Reading a nanobody interface on a Cupriavidus transporter protein

The target is a tripartite tricarboxylate transporter substrate binding protein from Cupriavidus: MGYANNVTLAINKSTFRKLSYRPDNFVPVVLLFKVPNVIAVNNDLPVKTFAELLRYVNDHPGKVTFASPGQGTSGHLTGQLLADRARLTWMHVGYKGSPQAATDVMGGQVNVLIDNMPTILPLIKAGKLRALAVTSLNRSPMLPDLPTIAESGVPGFEGVAWGGLVAPGGTSSDTVARLNAAFNQSLANPALKAKFAALGAEAVGGTPQALSAFAARETVKWAEVVKQAGIEPQ

The starting binder is this nanobody: QVQLVETGGGLVQPGGSLRLSCTASGFTFSSKFMTWYRQAPGKQRELVAVIKRNGDYSNYTDSVRGRFTISRDNTKNMVYLQMNSLKPEDTAVYYCNVNNSDSWGQGTQVTVSS

Computed backbone of the complex, before any changes:
Amino acid sequence: MGYANNVTLAINKSTFRKLSYRPDNFVPVVLLFKVPNVIAVNNDLPVKTFAELLRYVNDHPGKVTFASPGQGTSGHLTGQLLADRARLTWMHVGYKGSPQAATDVMGGQVNVLIDNMPTILPLIKAGKLRALAVTSLNRSPMLPDLPTIAESGVPGFEGVAWGGLVAPGGTSSDTVARLNAAFNQSLANPALKAKFAALGAEAVGGTPQALSAFAARETVKWAEVVKQAGIEPQ
Amino acid sequence: QVQLVETGGGLVQPGGSLRLSCTASGFTFSSKFMTWYRQAPGKQRELVAVIKRNGDYSNYTDSVRGRFTISRDNTKNMVYLQMNSLKPEDTAVYYCNVNNSDSWGQGTQVTVSS
């Protein structure tokens, strides 16, 4: 039994010409958590809401750039997904990690930062960046007044990192069911949910079939994003 | 006081090459990202390429990726656009800019025609 994330289960199929592992050799157990990204802007950019950001990008064609921690990260791919779903034109500026990306957005060299909640939240709380939206389906308890993109005119928008548990191929259905039940009981614990939320994550749970279905939808979604973003397979 | 002067445009056949130059003044060039834009007749100005202040990262719009190369010389306050394998759809007025500036030069015309 092992941990697997959105890169392993959904994205690598589209970003590598050959995988060193066989994705079909894993049996899903449970979806553990989702980590949203936050869309934040330089404090001097003349926008205060996500709706104003969308208008700003459309009013300044070709002038708006967004930073992420690196090519192929959830921040990068989420920014490309948003461009597709909201018909935006903006250019990605990749970095070798979140600190450098945040520095350039705070300094005004790049307009927008899209990064995962745990990393960007301290900068938002310190007032060093202005948060405009979260990229999860539901609002985060860590930023309860911040809308989602989904509720902001892009229905169904979800751009998250996530992780789940899988088991080796050939693991019995009874063993998978017992593992699933145990993890779901833990993930339903309010204290554990609060600890995930404090880290900027959402505890999820559910059936092995829900993980499989989610990973399949994520595979299709990110394959189209990777193609549209012009990311060449490695 | 931002001043941007684009040169190097011209008439070229499909498949040809041009190198555009931009001389920049009125700001600390080495501390700023630089960009190239283009505007075709009847179309909105679009971003073509971006380069970070020390030249260690560049990105391009999909239609020019692999054909165009942005570069900079911080000792001369210049940014360049090497344009290879030119196509008729590359016909436009080309502009350089400093990030988030509303100051524009006159641009340089590139015409790709057989």

The site includes a target strand from Met91 to Gly94, helical Asp104, and loops bearing Lys63, Tyr95, Lys96 and Gln109. Numbering runs sequentially along each chain, not by an antibody scheme. All structures and binding outcomes here are computed, not measured. Each mutant is compared with the working design, the best so far.

Problem: How does the binder fare with Phe33Ala in CDR1 and Tyr57Lys in CDR2?

Solution: Predicted binding is sharply reduced, and no reliable pose emerges. Phe33 had rested against target Gln109 and Val110, while Tyr57 lay along the strand, hydrogen-bonding to the backbone of His92 and Gly94. Losing either ring could be responsible.

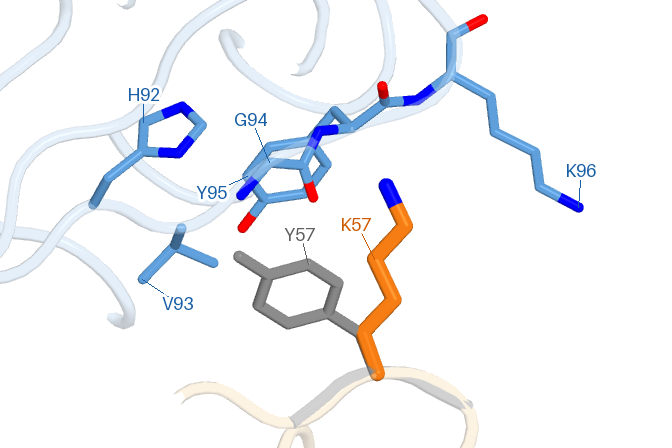
Tyr57Lys is overlaid on the earlier pose near target His92 to Lys96, with the old side chain gray, the new one orange and the target blue. These views use one predicted model apiece and draw its polar contacts as dashes; some don't hold up in repeat predictions, and the text doesn't count them.

Problem: What follows from Tyr57Asn with Asp102Met in CDR3?

Solution: This mutant badly underperforms in silico, and its placement is uncertain. Asparagine is probably too short to cover the strand as tyrosine does, and methionine cannot keep Asp102's salt bridge to target Lys63.

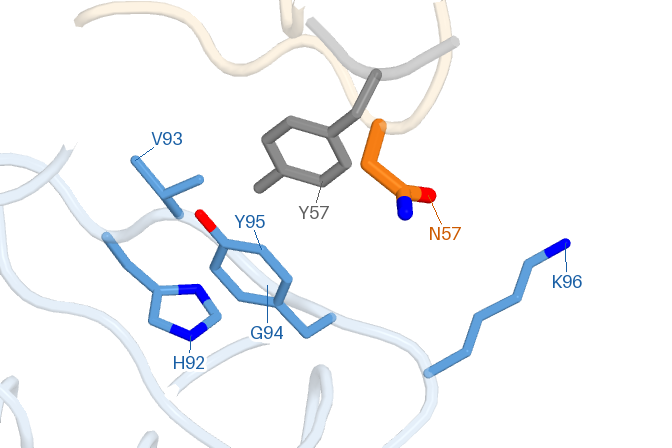
Tyr57Asn is shown beside target His92 to Lys96.

Problem: What about Ser31Ala in CDR1 and Ser101Ala in CDR3?

Solution: Predicted binding is essentially unchanged. Binder position 31 still only grazes target Gln109, and Ser101's backbone hydrogen bond to target Lys63 disappears. Neither serine seems essential.

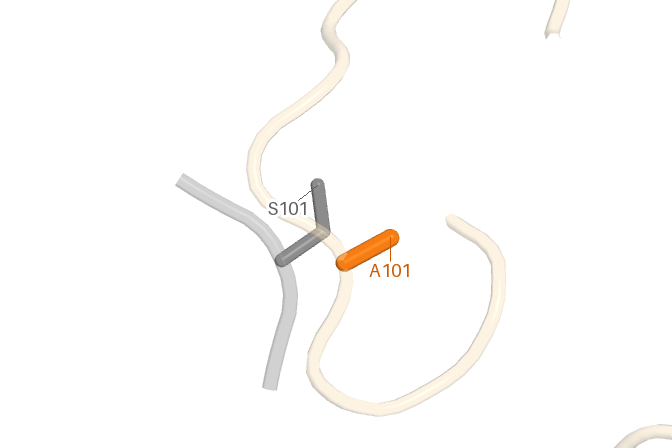
Ser101Ala is shown with no target residue near enough to draw.

Problem: How does Ser31Val combine with Tyr57Lys?

Solution: The pair is expected to reduce affinity greatly, and yields no dependable pose. Since Ser31 hardly reached the target, suspicion falls on replacing Tyr57's flat ring with a flexible, charged chain.

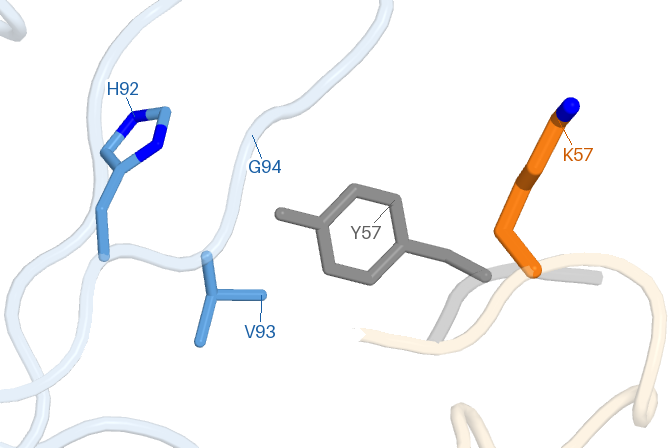
Tyr57Lys is shown with target His92, Val93 and Gly94.

Problem: What do Asn59Gly in CDR2 and Asn100Asp in CDR3 do?

Solution: The mutant underperforms in silico. Asn59 had packed against target Met91 and hydrogen-bonded to the His92 backbone, whereas glycine only brushes Met91. Asp100 gives up hydrogen bonds to target Asn111 and the Gly108 backbone, perhaps because its side chain cannot donate them.

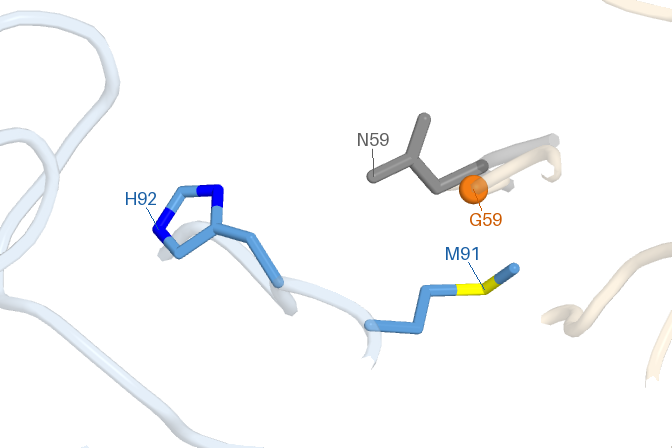
Asn59Gly is shown next to target Met91 and His92.

Problem: How do Tyr57His and Asn59Ser fare together?

Solution: Predicted binding drops steeply, with no trustworthy pose. Both replacements can hydrogen-bond, but being shorter, they may fail to reach the target strand.

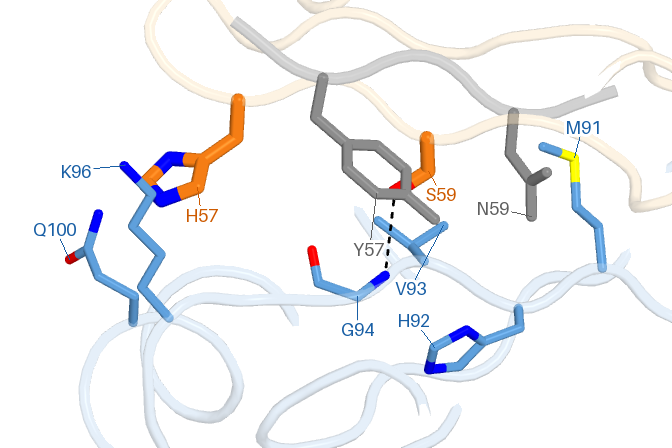
Tyr57His and Asn59Ser are shown near target Met91 to Gly94.

Problem: What happens with Ser31Thr and Asn59Thr?

Solution: Predicted binding is reduced. Thr31 makes no lasting contact, while Thr59 preserves asparagine's interactions. Nearby, binder Val50 leaves target Met91 and Tyr57 loses its bond to the His92 backbone. The branched threonine may unsettle its neighbours, outweighing new contacts from binder Phe33 and Leu47.

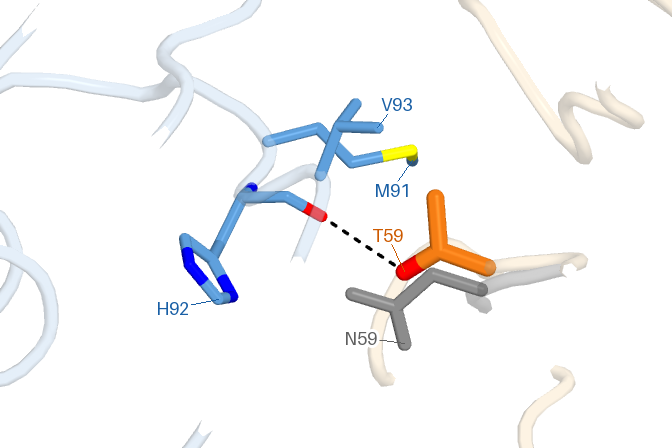
Asn59Thr is shown with target Met91, His92 and Val93.

Problem: What results from Lys52Gly in CDR2 and Asn99His in CDR3?

Solution: In silico, the mutant underperforms by a wide margin. Glycine forfeits Lys52's packing against target Val93 and Tyr95 and its bond to the Gly94 backbone. Asn99 only skimmed target Gly108 and Gln109; histidine instead engages Thr65, and binder Phe33 loses its hold on Gln109 and Val110. That disruption may matter, though the edits cannot be separated.

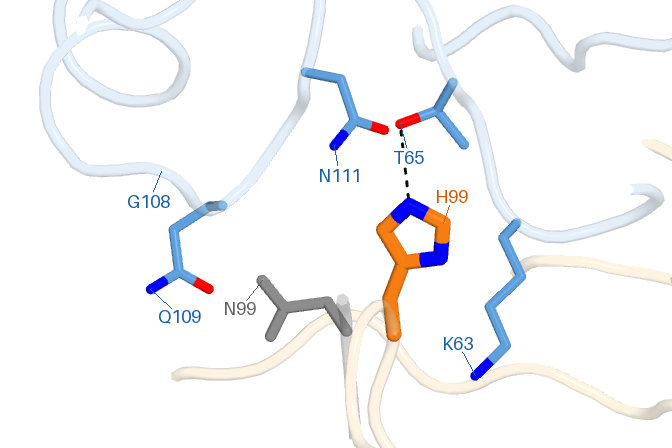
Asn99His is shown among target Thr65, Gly108 and Gln109.

Problem: What is the effect of Phe33Tyr with Arg53Asn in CDR2?

Solution: A large loss of affinity is expected. Tyr33 gains hydrogen bonds to target Tyr95 and Asp104 but loses the backbone bond to Gln109. Short, neutral Asn53 abandons arginine's salt bridge to Asp104, and the new bonds apparently cannot compensate.

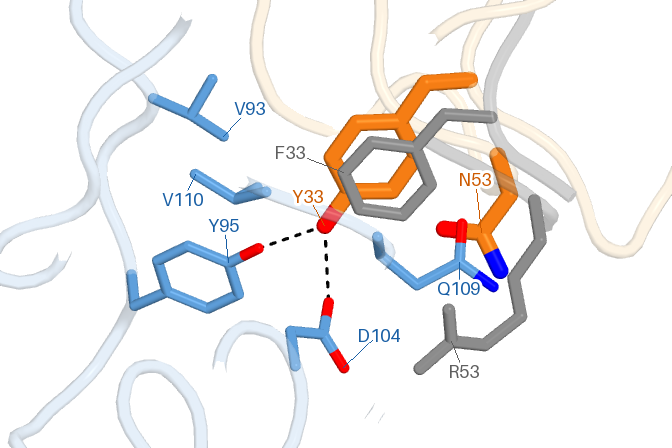
Phe33Tyr and Arg53Asn are shown around target Tyr95, Asp104 and Gln109.

Problem: And if Arg53Asn is paired with Tyr57Arg?

Solution: Predicted binding is again greatly reduced, this time without a credible pose. The charge that met target Asp104 is gone, as is the ring on the strand. Arg57 might also be repelled by target Lys96.

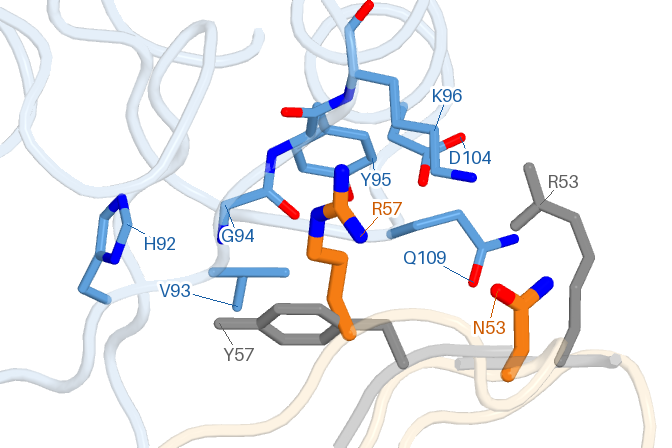
Tyr57Arg and Arg53Asn are shown near target His92 to Lys96 and Asp104.

Problem: How does the binder respond to Phe33Ile and Asn99Pro?

Solution: The mutant outperforms in silico and becomes the working design. Ile33 sheds the ring's packing but keeps the backbone hydrogen bond to target Gln109. Pro99 now presses against Gln109, binder Ser31 bonds to it through its backbone, and Tyr57 adds packing on His92. Compact, rigid side chains may together seat these loops better.

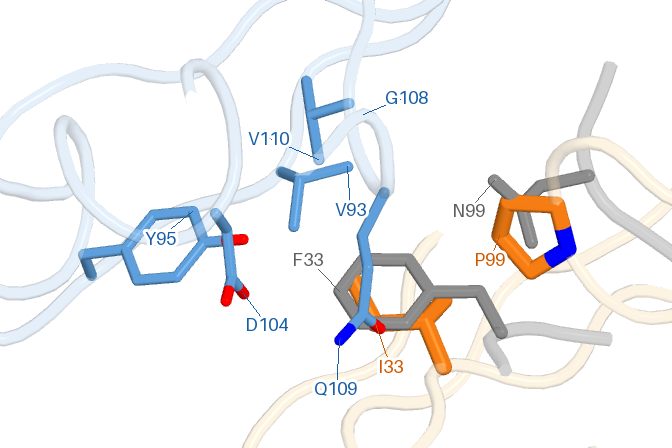
Phe33Ile and Asn99Pro are shown around target Gly108, Gln109 and Val110.

Problem: On this background, what do Lys52His and Tyr57Leu do?

Solution: Predicted binding holds about level, so the working design stays. His52 reproduces lysine's contacts. Leu57 trades the strand for packing against target Tyr95 and Lys96, while binder Asp56 gains a salt bridge to Lys96. Tyrosine is thus replaceable here, perhaps because nonpolar leucine finds another surface.

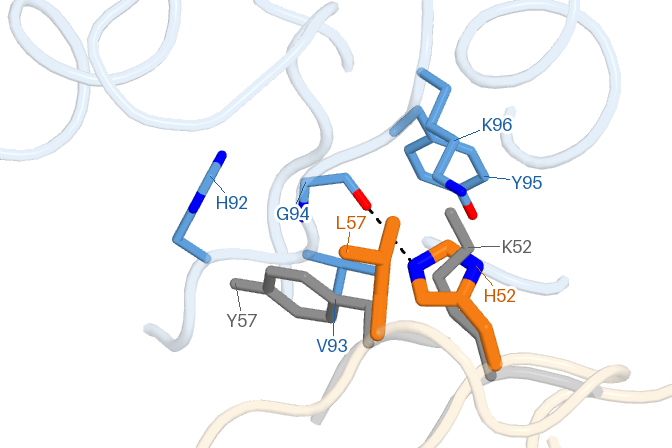
Tyr57Leu and Lys52His are shown beside target His92 to Lys96.

Problem: What comes of Lys32Arg in CDR1 with Lys52Gly?

Solution: The pair is expected to enhance affinity and is carried forward. Arg32 packs against target Gln109, which lysine scarcely reached. Gly52 again lacks steady contact, but binder Asp56 forms a salt bridge with target Lys96, offsetting perhaps some lost framework contacts. That bridge also appeared with His52, so removing Lys52's charge may help on this background. The earlier setback with Gly52 may reflect His99 or the different background.

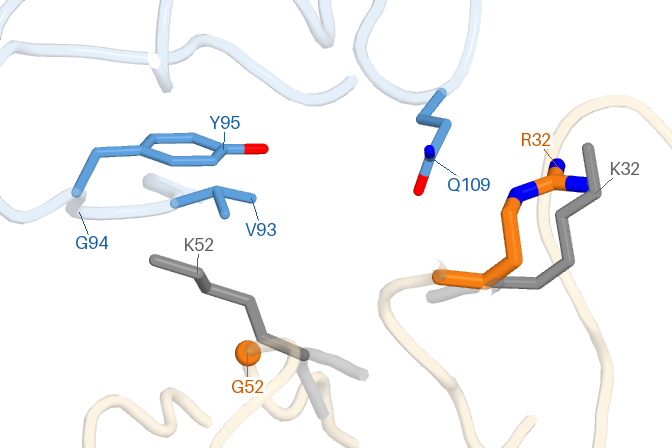
Lys52Gly and Lys32Arg are shown with target Val93, Gly94, Tyr95 and Gln109.

Problem: What do Arg32Lys and Ile33Pro do to the working design?

Solution: Predicted binding is much reduced, and the binder docks differently. Both positions leave target Gln109, with Pro33 landing on target Pro61. Proline has no backbone NH, which plausibly explains the lost hydrogen bond, though the arginine is gone too.

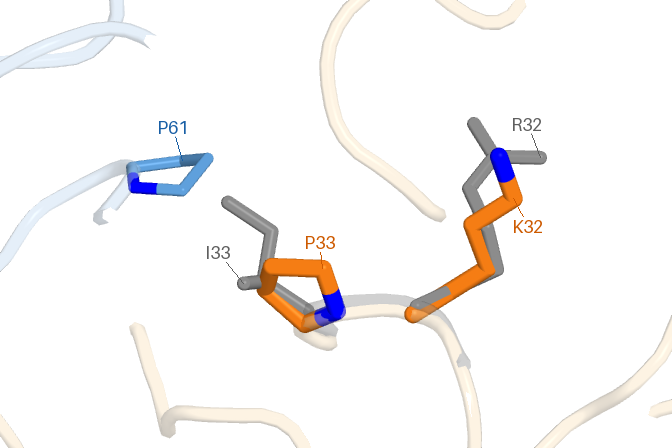
Ile33Pro and Arg32Lys are shown near target Pro61, with the old binder overlaid on the new pose.

The best design carries Lys32Arg, Phe33Ile, Lys52Gly and Asn99Pro. It has a confidently modelled interface and far outperforms the start in silico: QVQLVETGGGLVQPGGSLRLSCTASGFTFSSRIMTWYRQAPGKQRELVAVIGRNGDYSNYTDSVRGRFTISRDNTKNMVYLQMNSLKPEDTAVYYCNVPNSDSWGQGTQVTVSS

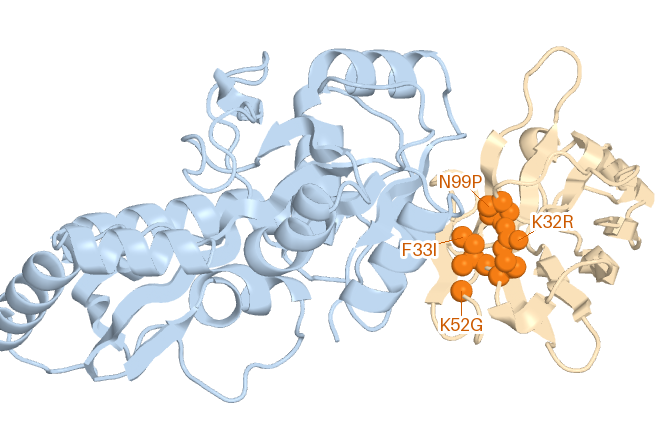
The final complex has the target in pale blue, the binder in pale orange and the changed side chains as orange spheres.

The predictions favor a binder that surrounds target Gln109, with long Arg32, aliphatic Ile33 and compact Pro99 packing against it and the backbone at 33 free to hydrogen-bond. Along the target strand, they favor nonpolar Leu47 and Val50, the amide of Asn59, and tyrosine at 57, where leucine is tolerated alongside His52. They also favor opposite charges, Arg53 for target Asp104 and Asp56 for target Lys96, with no side chain needed at 52 in the final setting.

Because edits came in pairs, individual blame remains an inference. Still, the predictions argue against proline at 33, losing the charge at 53, positive or smaller polar residues at 57, replacing Asn59, histidine at 99 and aspartate at 100.